The target is RNA pyrophosphohydrolase from Comamonadaceae.

Target sequence: MTASSPSDPILKACACMVDSRGRLLVFRHPEDGNMQLPKGTIEPGESPEVAVRRELLEESGIDYAGPLQSLGTLDRECEAGVEGNTHRHPQLWHLFLMRAEGRLPETFLHTATGSPEEEGLVFLFRWLEAGESLDDFALPYRQTIERVRAALLLAA

Starting minibinder sequence: RSITFVKGGKTIQKLFLDAFTKDQIEQYRLYIEDNFDLDGVKFFVQDGDDVKEFDEFDDMIDFVMQ

Computed backbone of the complex, before any changes:
Amino acid sequence: MTASSPSDPILKACACMVDSRGRLLVFRHPEDGNMQLPKGTIEPGESPEVAVRRELLEESGIDYAGPLQSLGTLDRECEAGVEGNTHRHPQLWHLFLMRAEGRLPETFLHTATGSPEEEGLVFLFRWLEAGESLDDFALPYRQTIERVRAALLLAA
Amino acid sequence: RSITFVKGGKTIQKLFLDAFTKDQIEQYRLYIEDNFDLDGVKFFVQDGDDVKEFDEFDDMIDFVMQ
């Protein structure tokens, strides 16, 4: 029996949209309340850049066509192989910084589309302040946000 | 506490209320009213083992906002 190869990570594209004040677009997932960034699986044959634009549109409704700045990749290594560990498949996140075009509301809601797991869920979006605590984010999102914050500091 | 929307025996929404402010719950209420067909929907508030059912969305929201 073979589920999927443990050496083939699931490829994800993660959207790090910042506004003119250096705030980061985030949302709270309705079912568990965890804070996240827009992110989704890169489809077969799809570039990470195409995927990140598609996932942003599906999850937030934002049709972003502007420049993307790669922030590199993030390995979320699976802790599988340790007894009791439920994480069985590693992920590789392609991270992209992008700058909001025009004015977006301080908060907004969007009904997610495009994914069976997320179709119909209502995500509440808001802007994360530059100094705001990351306590409500899981580790890979915290690591992503730290890269965003570092990139913004270097551009200042 | 969480709320669950059920239509035709199927869960169609679930919201973990403890993660949201009252202002955010009000935004959610307005959005749901504008964007979802609530005919035939039952609403449940779960607080640990306690479950309370509502037939009207506004009644459920009023309950959780207290």

Every structure and binding outcome here comes from a prediction, not a measurement.

## Design 1: p.Gln27Ile and p.Tyr28Phe

On the binder's first helix, Gln27 hydrogen-bonded to target Thr107, while Tyr28 rested against target Leu109 and Val122. In the variant with p.Gln27Ile and p.Tyr28Phe, the predicted interaction was greatly weakened relative to the start. No reliable pose emerged. Both substitutions removed polar groups, but their effects could not be separated.

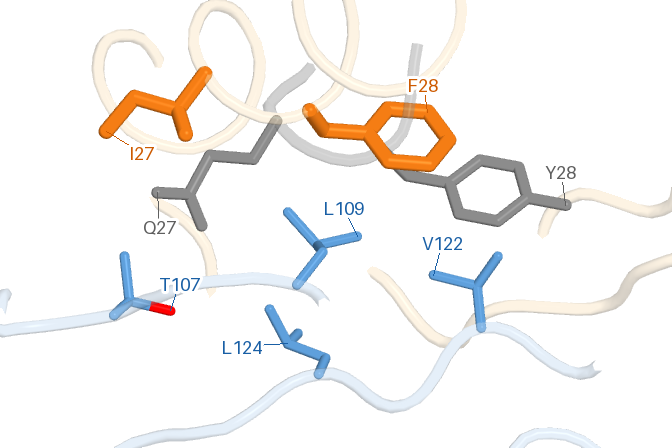
Binder substitutions p.Gln27Ile and p.Tyr28Phe, with old side chains in gray, new ones in orange, and target Thr107, Leu109, Val122 and Leu124 in blue. Throughout, dashed lines are the polar contacts of just the one model drawn; the description keeps to bonds found in a majority of the models.

## Design 2: p.Ala19Leu and p.Phe36Gln

Both positions lay in binder loops. Ala19 touched target Arg28 and Gly33, its backbone hydrogen-bonding to the arginine, and Phe36 leaned on target Val122. Carrying p.Ala19Leu and p.Phe36Gln, the binder formed a far weaker predicted interaction than the start and could not be placed with confidence. Crowding at position 19, a lost hydrophobic contact at 36, or both may have been responsible.

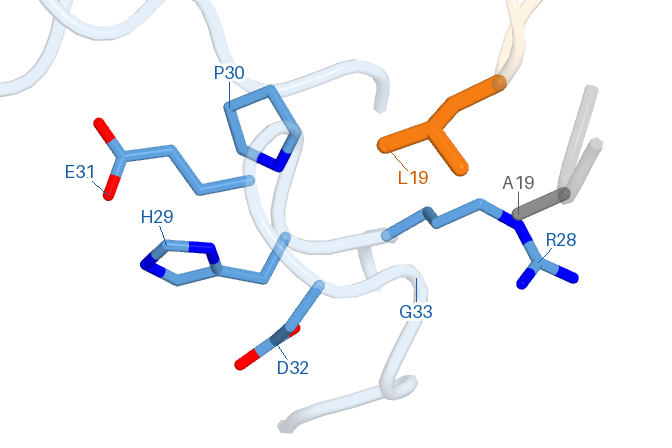
Binder p.Ala19Leu beside the target stretch from Arg28 to Gly33.

## Design 3: p.Lys14Met

Lys14, on the binder's second strand, only grazed target Pro30 and Glu31. The predicted outcome of p.Lys14Met was a strongly destabilized complex, with an uncertain pose. Such light contacts hardly explain this, although a positive charge near the glutamate may have mattered.

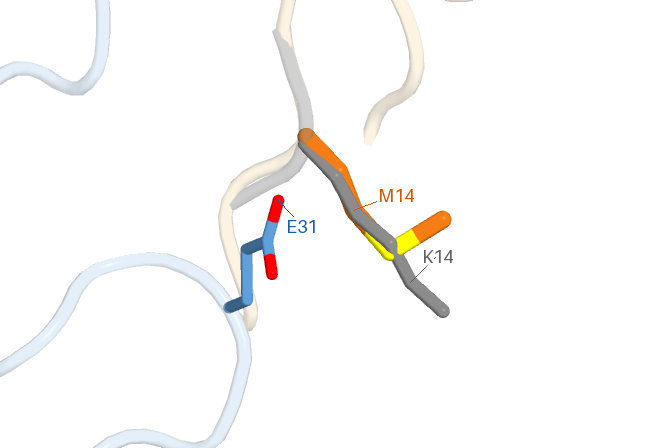
Binder p.Lys14Met, overlaid on the earlier design's pose, near target Glu31.

## Design 4: p.Ala19Ile

Binder Ala19, tucked against target Arg28 and Gly33, now changed alone. Under p.Ala19Ile, predicted affinity went down sharply, and no trustworthy pose remained. A bulky, branched side chain probably fitted poorly so close to the target.

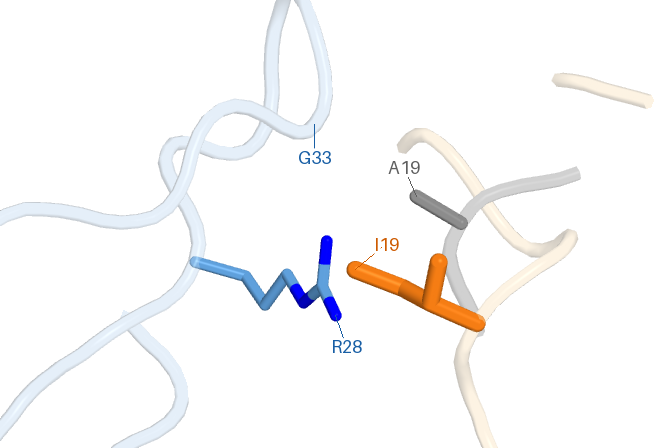
Binder p.Ala19Ile with target Arg28 and Gly33.

## Design 5: p.Tyr28Ile

Binder Tyr28 lay across target Leu109 and Val122. With p.Tyr28Ile in place, the starting design was roughly matched as a predicted binder, and it remained the best design so far. Isoleucine kept only Leu109, but binder Gln13 gained contact with target Leu121 and a hydrogen bond to the Val122 backbone, perhaps compensating.

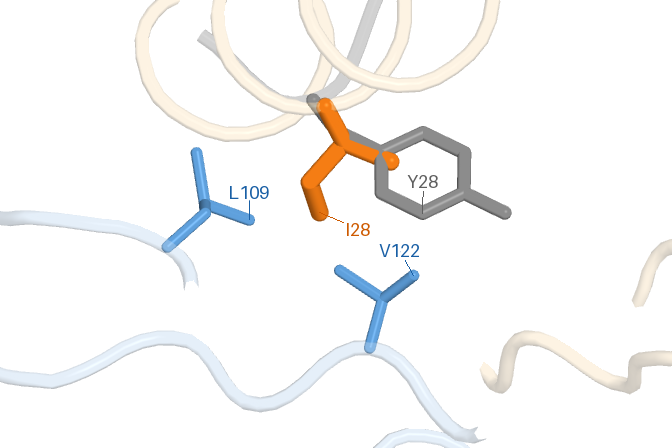
Binder p.Tyr28Ile with target Leu109 and Val122.

## Design 6: p.Ser2Phe and p.Gln27Met

Ser2, on the binder's first strand, had no lasting target contact, while Gln27 hydrogen-bonded to target Thr107. In the variant with p.Ser2Phe and p.Gln27Met, the predicted interaction was strengthened, and both were carried forward. Phe2 merely brushed target Glu31, whereas Met27 settled against target Thr107 and Leu109. Flexible, nonpolar methionine plausibly suited that patch, though this pair alone could not assign the credit.

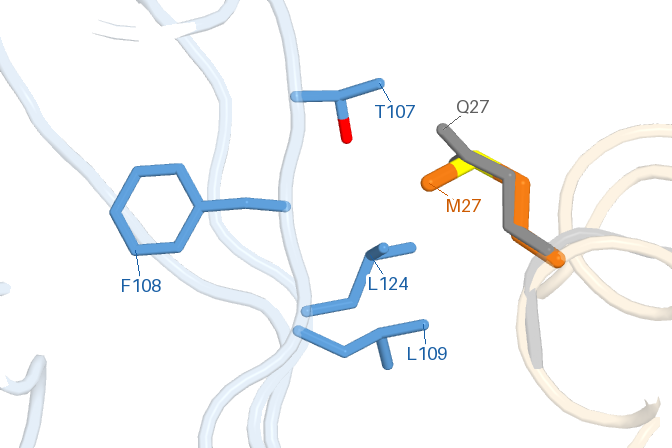
Binder p.Gln27Met with target Thr107, Phe108, Leu109 and Leu124.

## Design 7: p.Phe16Asn and p.Met27Gln

Binder Phe16 shared a backbone hydrogen bond with target Pro30 and lay against Asp32, while binder Met27 touched target Thr107 and Leu109. Carrying p.Phe16Asn and p.Met27Gln, the binder formed a weaker predicted interaction than the best design so far. Asn16 kept the backbone bond but lost Asp32, and Gln27 hydrogen-bonded to Thr107 while still touching Leu109. Less nonpolar surface at either position could explain the decline.

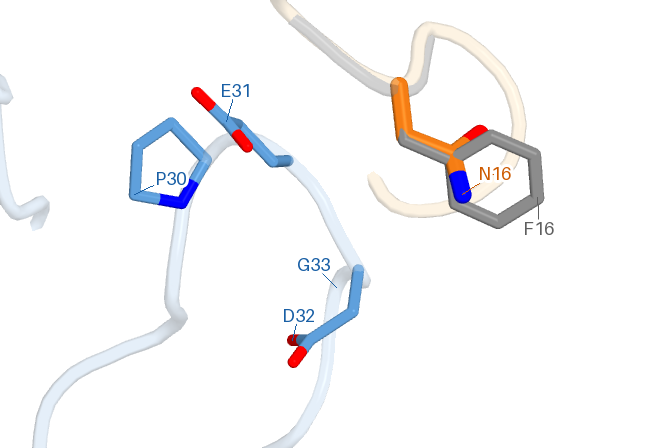
Binder p.Phe16Asn beside target Pro30, Glu31, Asp32 and Gly33.

## Design 8: p.Phe16Val and p.Gln24Gly

Binder Phe16 engaged target Pro30 and Asp32, and binder Gln24 reached from the first helix to target Leu124. Together, p.Phe16Val and p.Gln24Gly greatly destabilized the modelled complex, leaving its arrangement in doubt. Valine may have been too short, or glycine may have cost both a contact and helix stability.

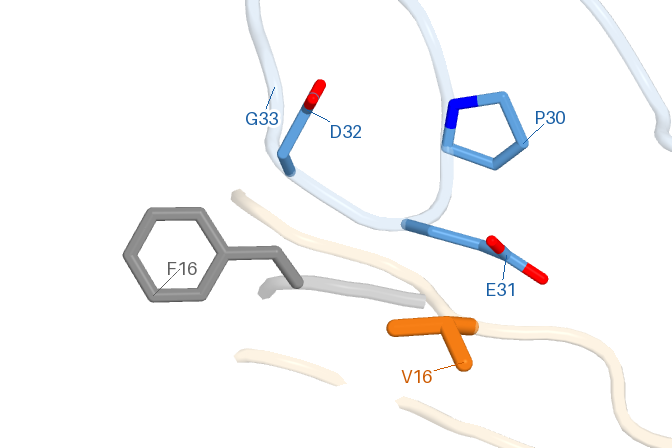
Binder p.Phe16Val, overlaid on the earlier design's pose, beside target Pro30 through Gly33.

## Design 9: p.Ile61Phe

Ile61, on the binder's second helix, made no consistent contact with the target. Under p.Ile61Phe, predicted affinity went up, giving a new best design so far. Phe61 also stayed off the interface, so contacts do not explain the gain. Better packing within the binder is one possibility.

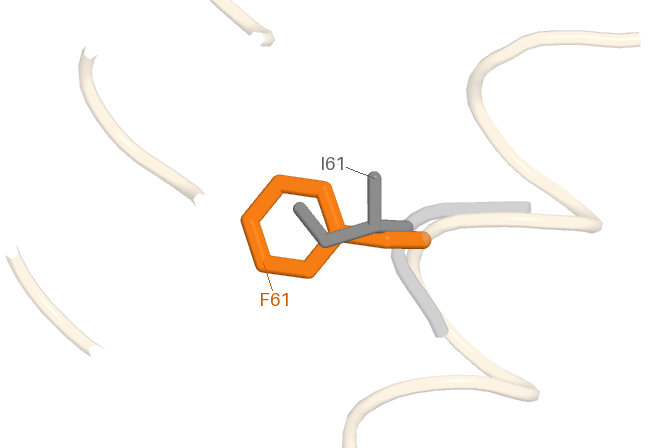
Binder p.Ile61Phe, with no target residue close enough to draw.

## Design 10: p.Met27Val

Binder Met27 now spanned target Thr107, Leu109 and Leu124. With p.Met27Val made, the best design so far remained much the better predicted binder. Valine reached only Leu109, suggesting that this position needed length as well as hydrophobicity.

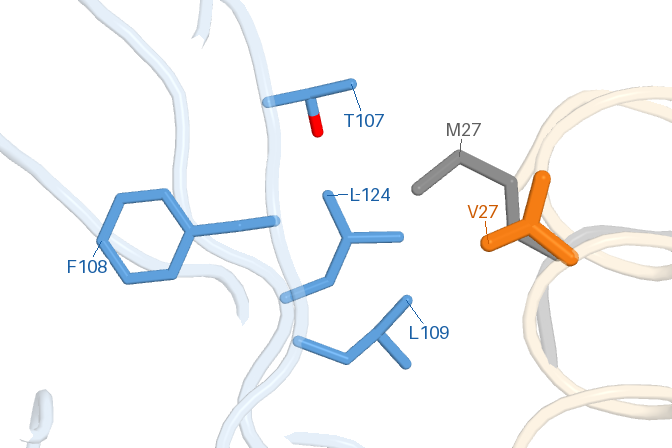
Binder p.Met27Val with target Thr107, Phe108, Leu109 and Leu124.

## Design 11: p.Phe2Arg and p.Gln24Phe

Binder Phe2 skimmed target Glu31, and binder Gln24 touched target Leu124. In the variant with p.Phe2Arg and p.Gln24Phe, the predicted interaction was weakened.

Yet new contacts appeared. Arg2 hydrogen-bonded to the Glu31 backbone, Phe24 added target Leu109, binder Lys14 formed a salt bridge with Glu31, and binder Phe20 reached target Gly33. These gains may have been outweighed by losses elsewhere: binder Ala19 gave up its hydrogen bond to target Arg28, and binder Met27 left target Thr107.

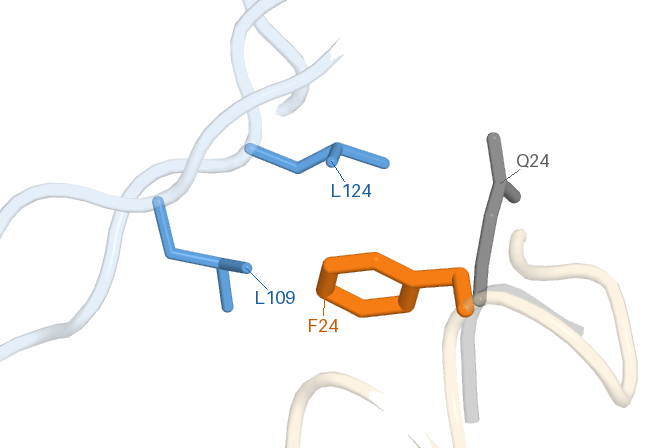
Binder p.Gln24Phe with target Leu109 and Leu124.

## Design 12: p.Tyr28His

By this stage, binder Tyr28 contacted target Leu109, Val122 and Leu124 and hydrogen-bonded to the Val122 backbone. Carrying p.Tyr28His, the binder formed a weaker predicted interaction than the best design so far. Histidine kept the same neighbors, and binder Gln13 picked up target Leu121, but the hydrogen bond disappeared. The shorter side chain probably could not reach as far as tyrosine's hydroxyl.

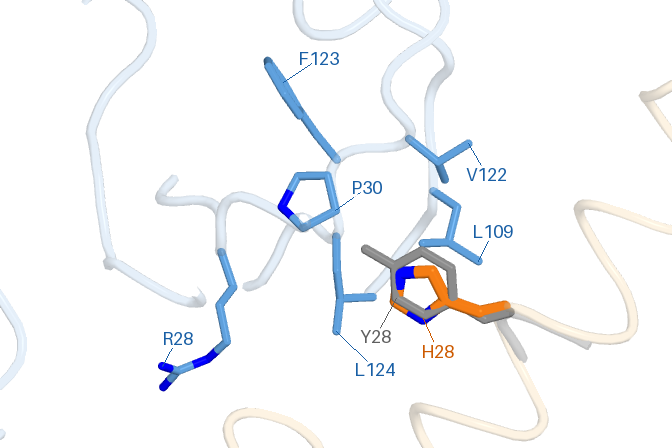
Binder p.Tyr28His among target residues including Leu109, Val122 and Leu124.

## Design 13: p.Phe2Val and p.Phe16Leu

Binder Phe2 had a glancing contact with target Glu31, while binder Phe16 held target Pro30 and Asp32. The combination of p.Phe2Val and p.Phe16Leu left the complex's predicted stability about unchanged and was not kept. Val2 had no regular target partner, and binder Ala19 lost target Gly33, but Leu16 preserved the backbone bond and the Asp32 contact. Neither aromatic ring seemed essential.

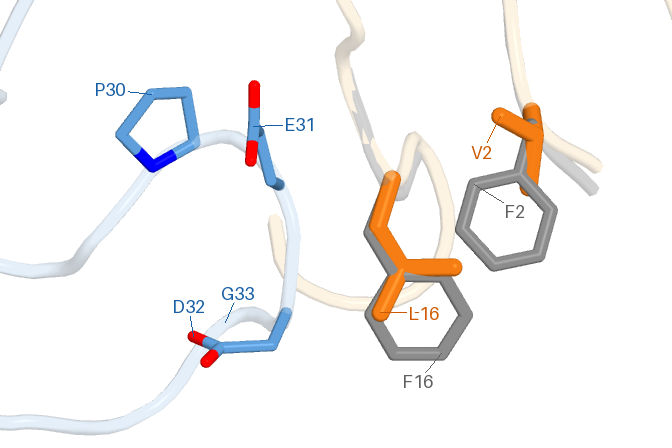
Binder p.Phe16Leu and p.Phe2Val with target Pro30 through Gly33.

## Design 14: p.Phe16Tyr and p.Met27His

Binder Phe16 met target Pro30 and Asp32, and binder Met27 covered target Thr107, Leu109 and Leu124. Under p.Phe16Tyr and p.Met27His, predicted affinity fell steeply. Tyr16 retained the old contacts, whereas His27 kept only Leu109. That echoed valine at position 27, although a cost from tyrosine's hydroxyl could not be excluded.

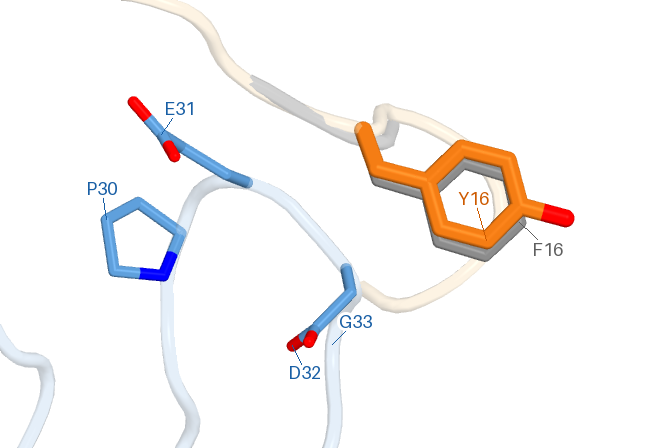
Binder p.Phe16Tyr beside target Pro30, Glu31, Asp32 and Gly33.

## Design 15: p.Ala19Leu

Binder Ala19 sat against target Gly33, its backbone hydrogen-bonded to target Arg28. With p.Ala19Leu introduced alone, the best design so far stayed the better predicted binder by a wide margin. Leucine kept those contacts and added packing against Arg28, but neighboring binder Phe20 lost target Pro30. As with isoleucine, extra bulk may have displaced the loop.

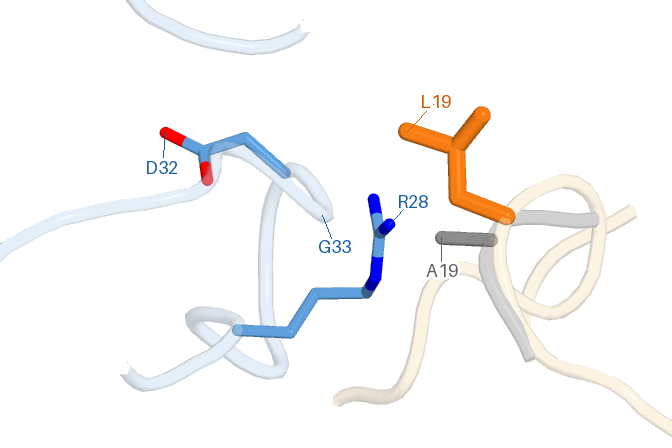
Binder p.Ala19Leu with target Arg28, Asp32 and Gly33.

## Design 16: p.Tyr28Ile

This substitution returned in a binder whose Tyr28 touched target Leu109, Val122 and Leu124 and bonded to the Val122 backbone. In this p.Tyr28Ile variant, the predicted interaction was weakened. Isoleucine again reached only Leu109. The contrast with design 5 probably arose because tyrosine now had more to lose, and no new contacts appeared elsewhere.

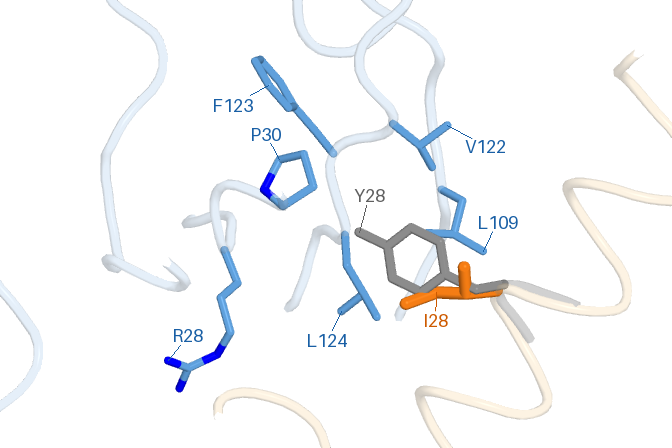
Binder p.Tyr28Ile among target residues including Pro30, Leu109, Val122 and Leu124.

## Design 17: p.Phe43Tyr

Phe43, on the binder's third strand, had no persistent target contact. Carrying p.Phe43Tyr, the binder formed a stronger predicted interaction than the best design so far, and the substitution was kept. Tyr43 made no lasting contact either, leaving the benefit of its hydroxyl unexplained.

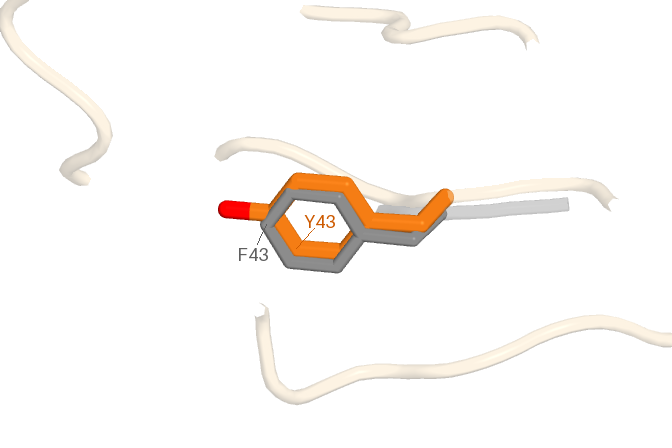
Binder p.Phe43Tyr, with no target residue near enough to show.

## Design 18: p.Phe16Tyr and p.Phe20Trp

Binder Phe16 contacted target Pro30 and Asp32, while the binder's loop residue Phe20 nestled among target Arg28, Pro30 and Leu124. The predicted outcome of p.Phe16Tyr with p.Phe20Trp was a much less stable complex.

Tyr16 held its contacts, Trp20 traded Arg28 for target Leu109, and binder Ala19 gained packing against Arg28. Binder Met27 and Tyr28 both lost Leu124, and Tyr28 also lost its hydrogen bond to target Val122. The larger tryptophan may have pushed its neighbors aside, but p.Phe16Tyr was never tested alone.

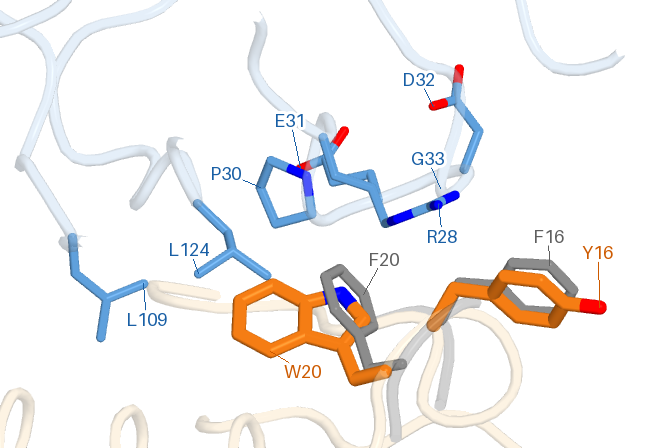
Binder p.Phe20Trp and p.Phe16Tyr with target residues including Arg28, Pro30, Asp32, Leu109 and Leu124.

## What this target wants from a binder

Design 17 was the best overall. It combined p.Ser2Phe, p.Gln27Met, p.Ile61Phe and p.Phe43Tyr, and was predicted to bind far better than the start, with a confidently modelled interface.

Final sequence: RFITFVKGGKTIQKLFLDAFTKDQIEMYRLYIEDNFDLDGVKYFVQDGDDVKEFDEFDDMFDFVMQ

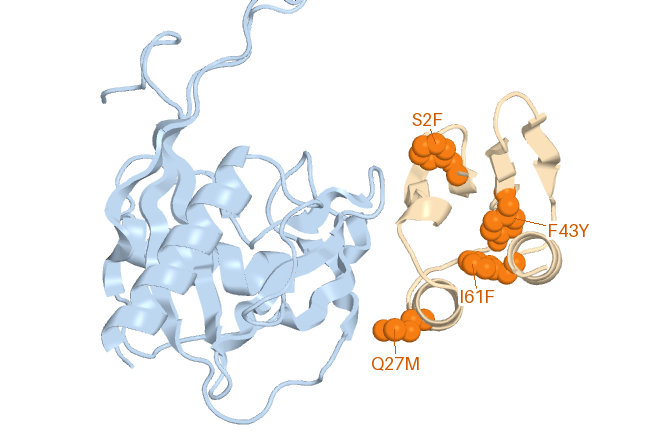
The whole final complex, with the target in pale blue, the binder in pale orange, and side chains that differ from the start as orange spheres.

The predictions favor a binder that covers the hydrophobic patch of target Leu109, Val122 and Leu124. Long, nonpolar methionine suits binder position 27, and tyrosine at 28 offers both packing and a hydrogen bond to the target backbone. Binder Gln24, Tyr31 and Phe36 complete this face, with Tyr31, which was never varied, also hydrogen-bonding to target Thr111.

Along target Arg28 to Gly33, they favor backbone hydrogen bonds from binder positions 16 and 19, with lysine at 14, phenylalanine or perhaps leucine at 16, a small alanine at 19, and phenylalanine at 20. Away from the interface, they prefer binder Tyr43 and Phe61.

They argue against bulk at binder position 19, methionine at 14, and shorter side chains at 27 or, once tyrosine is fully engaged, at 28. Tyrosine at 16, tryptophan at 20 and glycine at 24 also look risky, though each was tried only alongside another substitution.